Scientist: How does a nanobody grip a helical surface where acidic side chains crowd around hydrophobic ones? Burying a carboxylate without a partner is costly, and that is the problem posed by this DUF1048 domain-containing protein from Bacilli.

The target sequence is: MVLDKISDLLAEKKDWQEMQNRAKKLPKDFYQAYRSIQKYMFKMGATDWHIFNDIIELFELAVVDGRSPAEVLGDDVATFADKLLSDNKEDWRNKYRQALNDYFAQK

The starting nanobody is: QVQLQESGGGLVQAGGSLRLSCAASGNIYSSSLMGWYRQAPGKEREFVAAIIRLSITLYADSVKGRFTISRDNAKNTVYLQMNSLKPEDTAVYYCASKVGRYWGQGTQVTVSS

Backbone model:
């Protein structure tokens, strides 16, 4: 139990570091955008840091497609960030709703 | 490990509509970037549309305003609604995950003039 929790914390720290290293491989303008958005999301109370993988994947696609950060994020970057936070919250809500309904369906 | 299966392709007249579906199995759900690509004869595969989560989308300029990507996480399915189809949209359409790390087998879309 305690060893499992320690192992989980070490794996989560490794996953965070790998994610940040992956972000650093982005072109400079995309990496600066990533860091700015991440800072904003933390200030807005983001607790599911895996959401940052979504931003990295989108930016990697944009790089391959030859787009700039502005072409991906639009004029209102805060709105982009807010939508992603809202989608993440809705995903968690749907998971909890399904788990609740599944519990009562298993008669 | 990950399987993607497209469906919904076919022959349609210009101006018509089609809805493509991509059923995913394995571990590519709400947190994965999903997308559609297409390849016309003699051309390289090109990006069409992508979605992250429920509402964050990106479209190629050539399809913007005509195509809509969406997903149903309960069914592990991604959709591409294609309206106002043009002969230039004729291609094999591929569903993809994780920036093209995983691909489906493709579905043919043919738009006659």
């Amino acid at each position: 139990m305690v060893l499992d929790k320690i192992s989980d914390l070490l794996a989560e720290k490794k996953d965070w570091q790998e994610m940040q290293n992956r972000a650093k491989k982005l072109p400079k303008d995309f990496y600066q955008a990533y860091r700015s958005i991440q800072k904003y999301m933390f200030k807005m109370g983001a607790t599911d840091w895996h959401i940052f993988n979504d931003i990295i994947e989108l930016f990697e696609l944009a790089v391959v497609d030859g787009r700039s950060p502005a072409e991906v994020l639009g004029d209102d970057v805060a709105t982009f960030a807010d939508k992603l936070l809202s989608d993440n919250k809705e995903d968690w809500r749907n998971k909890y709703r399904q788990a609740l309904n599944d519990y009562f369906a298993q008669k | 490990q990950v399987q993607l299966q497209e469906s919904g392709g076919g022959l349609v007249q210009a101006g018509g509509s089609l809805r493509l579906s991509c059923a995913a199995s394995g571990n590519i759900y709400s947190s994965s970037l999903m997308g559609w690509y297409r390849q016309a004869p003699g051309k390289e595969r090109e990006f069409v549309a992508a979605i992250i989560r429920l509402s964050i989308t990106l479209y190629a300029d050539s399809v913007k305003g005509r195509f809509t990507i969406s997903r149903d996480n309960a069914k592990n399915t991604v959709y591409l609604q294609m309206n106002s189809l043009k002969p230039e949209d004729t291609a094999v359409y591929y569903c993809a995950s994780k920036v093209g790390r995983y691909w489906g087998q493709g579905t043919q879309v043919t738009v006659s003039s």

Colleague: The structures here are computed, so every effect on binding is a prediction, not a measurement. Numbering runs sequentially along each chain, without an antibody scheme. At the start, the binder's CDR2 loop meets target Asp54, Asp87 and Asp91 and the hydrophobic residues between them, while CDR1 and the framework reach target Leu61. Each variant alters the incumbent, the best binder so far.

Scientist: Take histidine in place of Leu33 and lysine in place of Ser55. Better or worse?

Colleague: Far worse, by prediction, with no reliable placement on the target. Leu33 in CDR1 normally lies against target Glu57, Leu58 and Leu61, and Ser55 in CDR2 hydrogen-bonds to target Asp87. Disturbing either could be responsible.

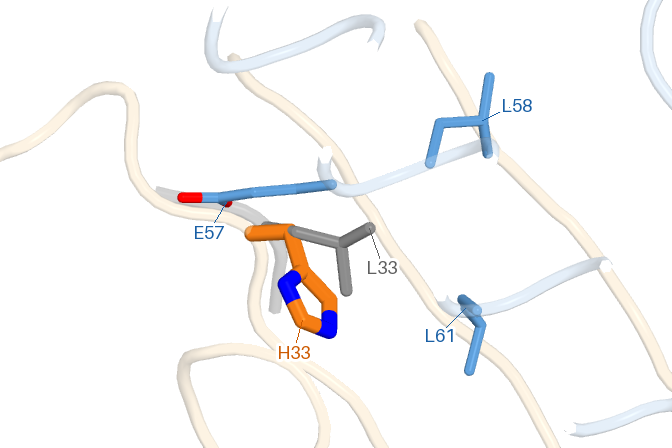
Histidine in place of Leu33 near target Glu57, Leu58 and Leu61, with the old side chain gray, the new one orange and target residues blue. Each close-up shows one of several predicted models, with close polar atoms joined by dashes; the text goes by what most predictions agree on, which may be fewer bonds.

Scientist: Does aspartate in place of Ser55, with leucine in place of Val99, lose affinity?

Colleague: Yes, a large loss is predicted. Leu99 in CDR3 reaches target Glu60 and Leu61, but Asp55 puts negative charge beside target Asp87, where serine made hydrogen bonds. The binder's Leu54 also loses hold of that aspartate. Repulsion is a plausible cause, though it isn't isolated.

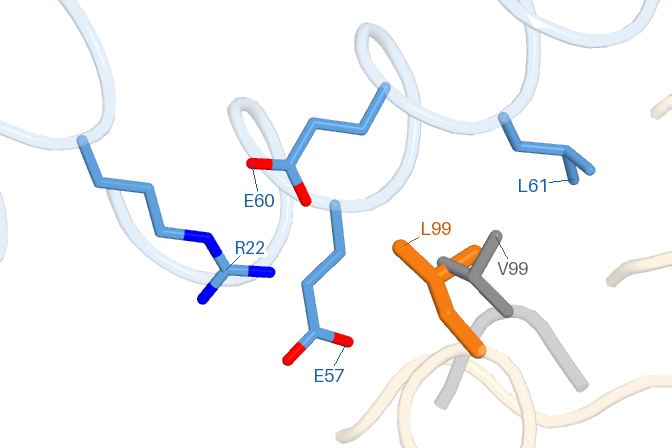
Leucine in place of Val99, with target Glu57, Glu60 and Leu61.

Scientist: Characterise phenylalanine in place of Leu54.

Colleague: Predicted binding is essentially unchanged. This CDR2 position keeps its backbone hydrogen bond to target Asp87, and the ring extends to target Glu90 and Asp91. Extra contact with those acids apparently adds little.

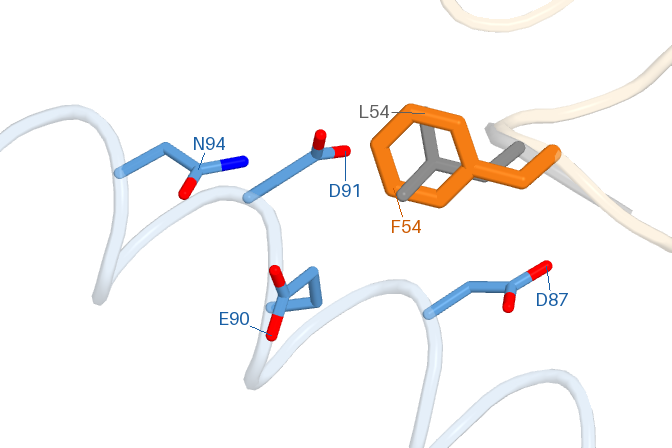
Phenylalanine in place of Leu54, with target Asp87, Glu90 and Asp91.

Scientist: Is asparagine in place of Ser31 a stronger or weaker candidate?

Colleague: Neither; it seems equivalent in the model. Both side chains at this CDR1 position only graze target Asp54. The binder's Val99 gains contact with target Leu61, while its Ile52 loses target Leu58. The starting design remains the incumbent.

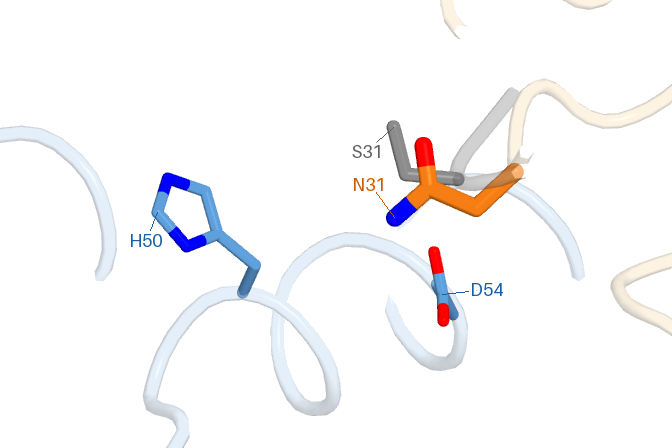
Asparagine in place of Ser31, with target His50 and Asp54.

Scientist: True or false: leucine in place of Ile52 weakens binding.

Colleague: False, it is predicted to bind more strongly and becomes the incumbent. Leucine keeps this CDR2 position against target Asp54 and Leu58 and also reaches target Leu84, while the binder's Val99 settles against target Glu57 and Leu61. The two side chains are isomers, so shape presumably matters.

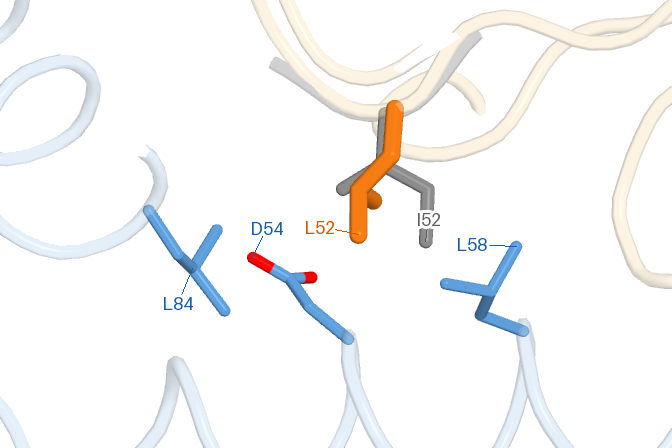
Leucine in place of Ile52, with target Asp54, Leu58 and Leu84.

Scientist: Would aspartate in place of the binder's Leu58 bind better or worse?

Colleague: The prediction is far worse. This CDR2 leucine rests against target Arg67. Aspartate forms a salt bridge with that arginine, but the backbone hydrogen bond to it from the binder's Tyr59 disappears. The ion pair may not repay the cost of stripping water from a charge.

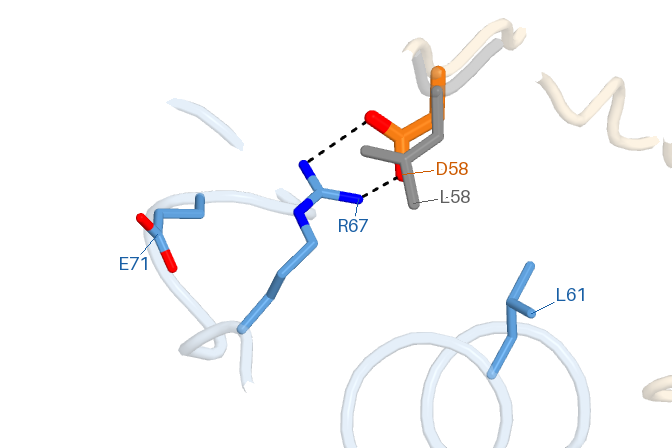
Aspartate in place of the binder's Leu58, with target Leu61, Arg67 and Glu71.

Scientist: Is affinity lost with proline in place of Leu52, glycine in place of Arg53 and phenylalanine in place of Tyr59?

Colleague: Yes, the predicted loss is severe, and the binding arrangement is uncertain. Leu52's hydrophobic contacts and Arg53's salt bridges to target Asp54 and Asp91 are at stake together. Tyr59 bonds through its backbone, which phenylalanine could also do, but blame can't be assigned.

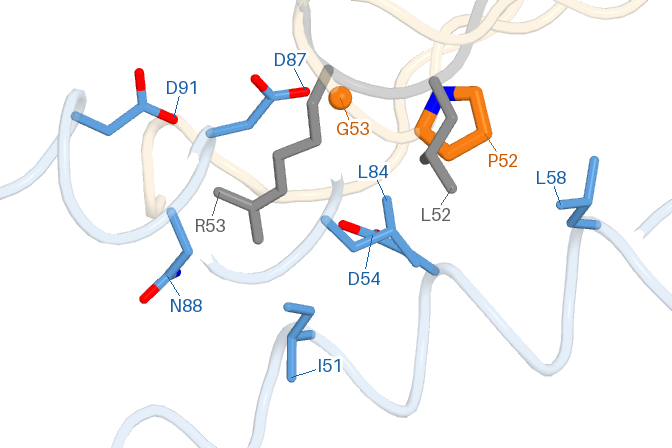
Glycine in place of Arg53 and proline in place of Leu52, with target Asp54, Leu58, Leu84 and Asp91.

Scientist: Describe the outcome of phenylalanine in place of Ala50, lysine in place of Leu54 and lysine in place of Ile56.

Colleague: Impaired binding is predicted. Among these CDR2 changes, Phe50 gains contact with target Leu61, but Lys54 loses the backbone bond to target Asp87. Lys56 keeps target Phe80 and bonds to the backbone of target Val72, giving up target Lys83 and Leu84. New bonds from the binder's Tyr29 apparently don't compensate.

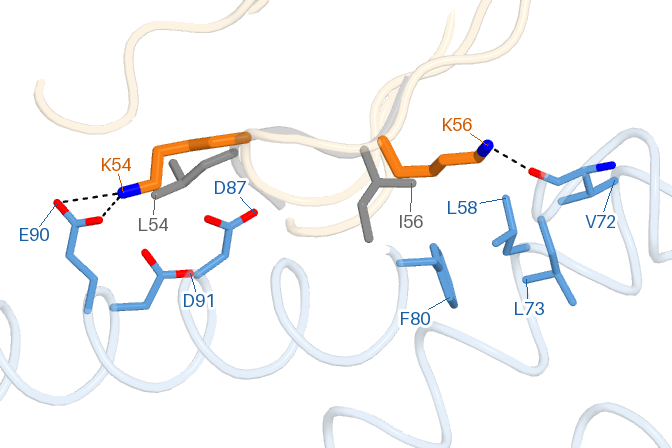
Lysine in place of both Ile56 and Leu54, with target Val72, Phe80 and Asp87.

Scientist: Does glycine in place of Arg53, alone, make a stronger or weaker candidate?

Colleague: Weaker, the model suggests. The salt bridges to target Asp54 and Asp91 go, along with a hydrogen bond to target Asn88. The binder shifts, making new CDR1 contacts but losing Ser55's bonds to target Asp87. Arginine seems to anchor the loop among these acids.

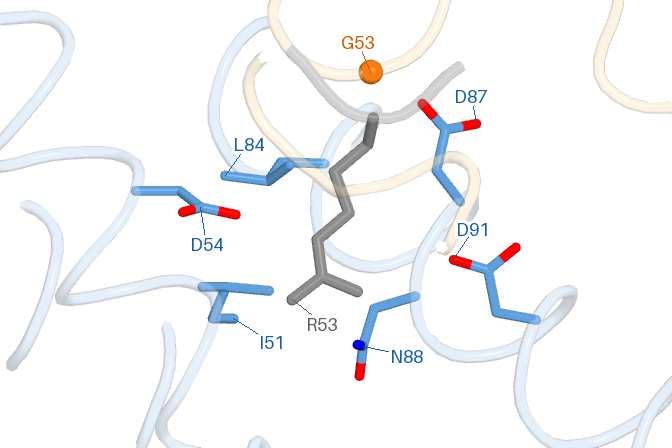
Glycine in place of Arg53, with target Asp54, Asn88 and Asp91.

Scientist: True or false: arginine in place of Tyr29, valine in place of Leu54 and proline in place of Val99 weaken binding.

Colleague: False, predicted binding strengthens, and all three pass into the incumbent. Arg29 in CDR1, like the tyrosine, has no consistent partner. Val54 keeps just the backbone bond to target Asp87, Pro99 keeps target Leu61, and the binder's Ser55 gains contact with target Lys83. These contacts don't readily explain the gain.

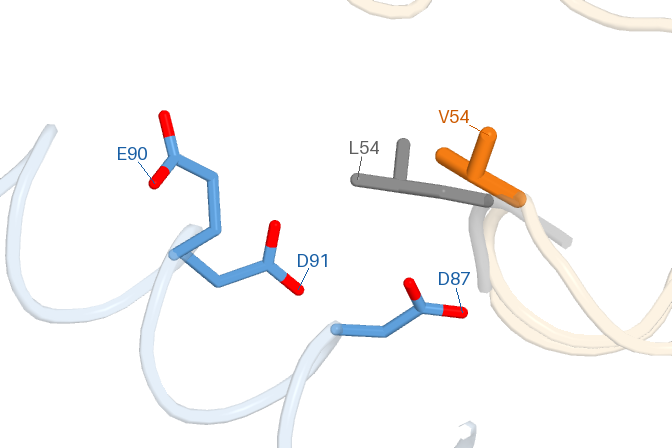
Valine in place of Leu54, with target Asp87, Glu90 and Asp91.

Scientist: In that background, is isoleucine in place of Leu52 better or worse?

Colleague: Worse, as modelled. The reversal keeps contact with target Asp54 and Leu58 but loses target Leu84. Leucine is thus favored over its isomer in both backgrounds.

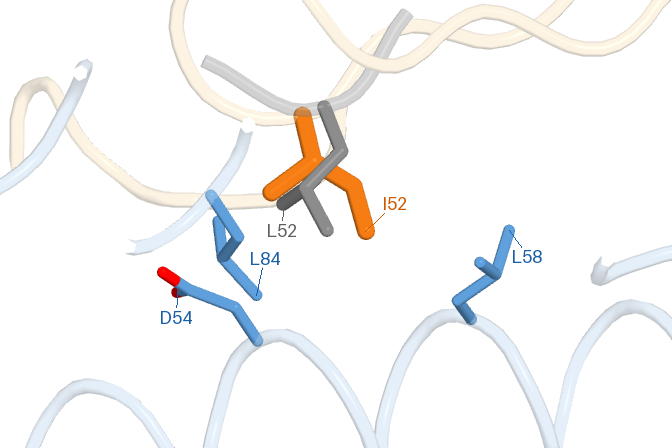
Isoleucine in place of Leu52, with target Asp54, Leu58 and Leu84.

Scientist: Do glycine in place of Ser32, lysine in place of Val54 and valine in place of Ile56 cost affinity?

Colleague: Yes, a loss is expected. Gly32 in CDR1 skims target Asp54 as serine did, and Lys54 retains the backbone bond to target Asp87. Val56 keeps target Phe80 but trades target Lys83 for Leu84. The binder's Arg29 even gains a salt bridge to target Asp54, so the contacts leave the cause unclear.

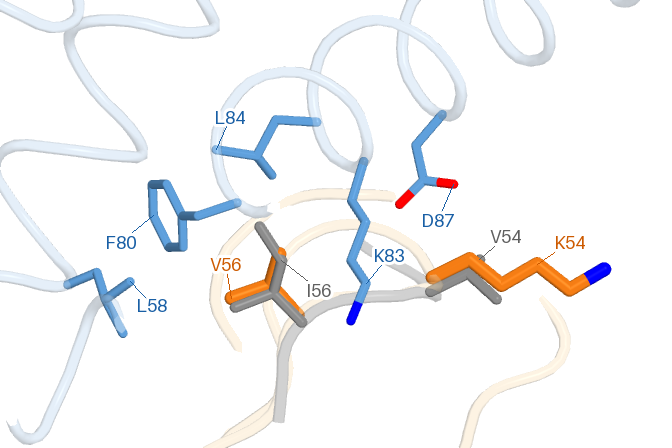
Valine in place of Ile56 and lysine in place of Val54, with target Phe80, Lys83, Leu84 and Asp87.

Scientist: How would you characterise valine in place of Leu52?

Colleague: Predicted binding is about the same, and leucine stays. Valine misses target Leu84, just as isoleucine does, and the binder's Leu33 loses target Leu58. So reaching Leu84 cannot by itself explain leucine's advantage over isoleucine.

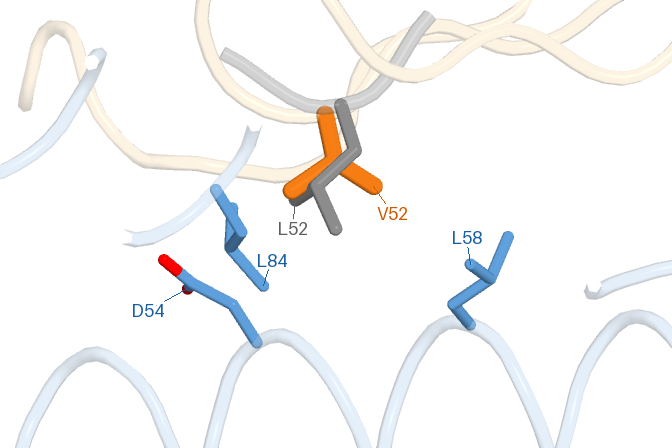
Valine in place of Leu52, with target Asp54, Leu58 and Leu84.

Scientist: Stronger or weaker with valine in place of Leu33, glutamate in place of Leu52 and proline in place of Ser55?

Colleague: Much weaker in the prediction, with no dependable docking. Glutamate would bring negative charge beside target Asp54 and Leu58, proline lacks serine's hydrogen-bond donors for target Asp87, and valine shortens a hydrophobic contact. Any of these might contribute.

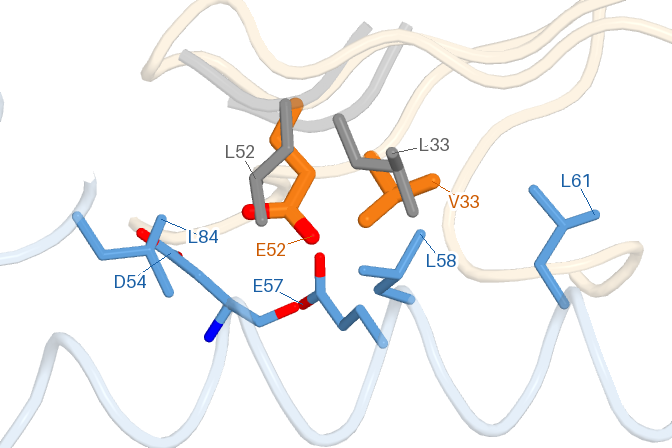
Glutamate in place of Leu52 and valine in place of Leu33, with target Asp54, Leu58, Leu61 and Leu84.

Scientist: True or false: proline in place of Ala50, lysine in place of Arg53 and tyrosine in place of Lys98 weaken binding.

Colleague: True, greatly so by prediction, and the modelled complex is unreliable. Lysine keeps the charge but may not reproduce arginine's bonding network. Proline could distort the strand entering CDR2, and tyrosine removes a CDR3 salt bridge to target Glu57. Their effects can't be separated.

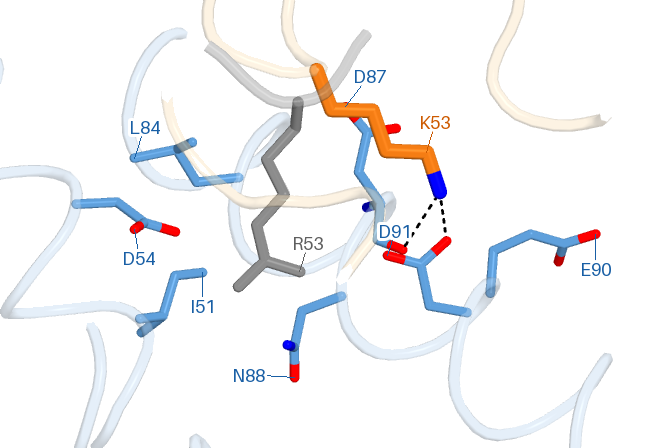
Lysine in place of Arg53, with target Asp54, Asn88 and Asp91.

Scientist: Would glycine in place of Lys98 and proline in place of Gly100 bind better or worse?

Colleague: Better, the model says, and this becomes the incumbent. Gly98 gives up the salt bridge to target Glu57, and position 100 still has no lasting contact. The binder's Pro99 now meets Glu57, and its Leu58 moves from target Arg67 to target Leu58 and Val72. A reshaped CDR3 may seat the binder more snugly.

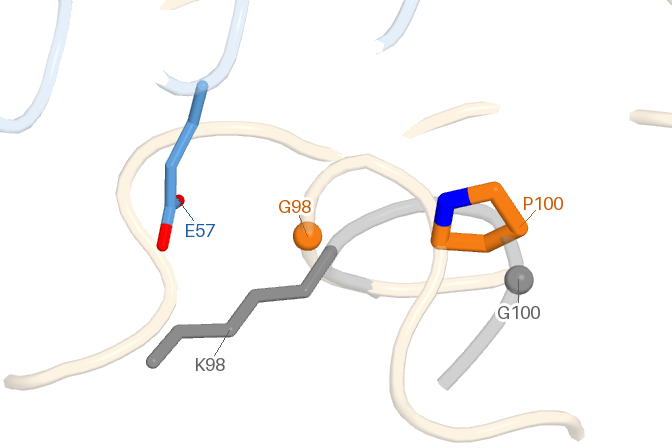
Glycine in place of Lys98 and proline in place of Gly100, with target Glu57.

Scientist: Is affinity lost with isoleucine in place of Leu33, phenylalanine in place of Gly98 and leucine in place of Pro99?

Colleague: Yes, predicted affinity falls. Phe98 takes over target Glu60 and Leu61 from position 99, while the binder's Ile33 and framework Phe47 both lose Leu61. The binder's Arg29 replaces its Arg101 as the salt-bridge partner of target Glu57. The ring may crowd the packing around Leu61, though it isn't tested alone.

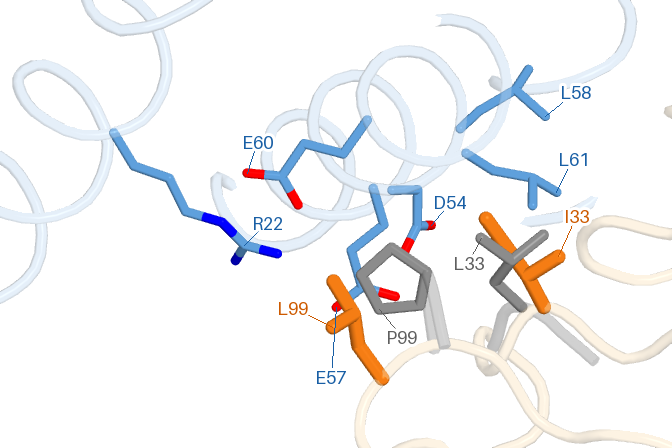
Isoleucine in place of Leu33 and leucine in place of Pro99, with target Glu57, Leu58, Glu60 and Leu61.

Scientist: Characterise glycine in place of Ser31, leucine in place of Val54 and valine in place of Pro99.

Colleague: Predicted binding is badly impaired. Position 31 has no regular partner either way, Leu54 adds contact with target Asp87 and Glu90, and Val99 touches the same residues as proline. However, the binder's Leu58 slips from target Leu58 and Val72 back to Arg67. Looser loops might be responsible, but the contacts hardly explain so large a drop.

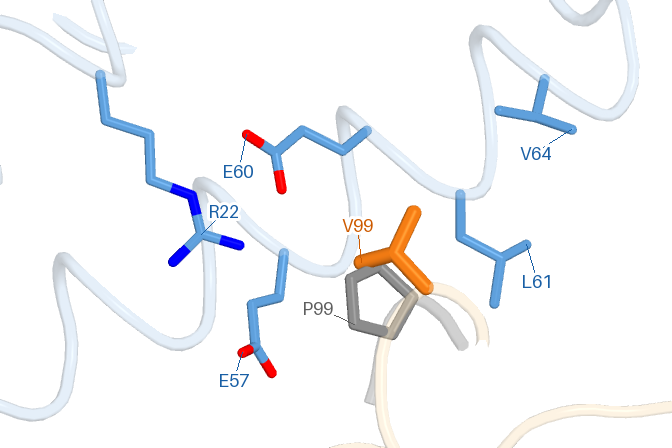
Valine in place of Pro99, with target Glu57, Glu60 and Leu61.

Scientist: Is lysine in place of the binder's Leu58 a stronger or weaker candidate?

Colleague: Weaker, it seems from the model. Lysine still touches target Val72 and hydrogen-bonds to its backbone, but loses target Leu58. With both charges faring poorly here, the position probably suits a hydrophobic side chain.

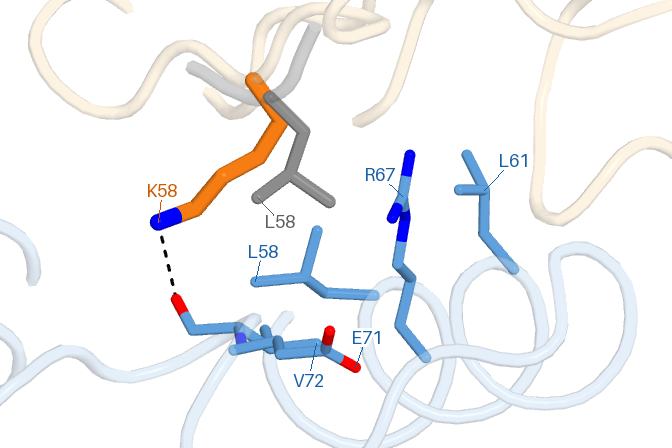
Lysine in place of the binder's Leu58, with target Leu58, Arg67 and Val72.

Scientist: Which design is best overall?

Colleague: The incumbent carrying Arg29, Leu52, Val54, Gly98, Pro99 and Pro100. Its interface is modelled confidently, and it is predicted to bind far better than the start.

Its sequence is: QVQLQESGGGLVQAGGSLRLSCAASGNIRSSSLMGWYRQAPGKEREFVAAILRVSITLYADSVKGRFTISRDNAKNTVYLQMNSLKPEDTAVYYCASGPPRYWGQGTQVTVSS

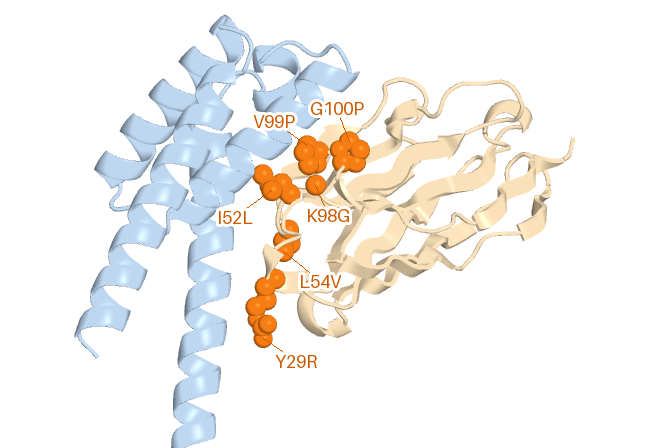
The whole final complex, with the target pale blue, the binder pale orange and side chains that differ from the start as orange spheres.

Scientist: So what does this target want from a binder?

Colleague: The predictions favor hydrophobic cover for its leucines and polar partners for its aspartates. The binder's Leu33, Phe47 and Pro99 surround target Leu61, its Leu52 and Leu58 meet target Leu58, and its Ile56 lies against target Phe80. Position 52 does well with leucine and tolerates valine.

For the acids, they favor the binder's Arg53 bridging target Asp54 and Asp91, with its Ser55 and the backbone of position 54 bonding to target Asp87. Tyr59's backbone holds target Arg67. In CDR3, Gly98, Pro99 and Pro100 are favored as a set, with Arg101 pairing with target Glu57.

They argue against removing Arg53, against either charge at binder position 58 and, less directly, against acids at 52 or 55. An added salt bridge is no assurance of better predicted binding, especially where it displaces a hydrophobic contact.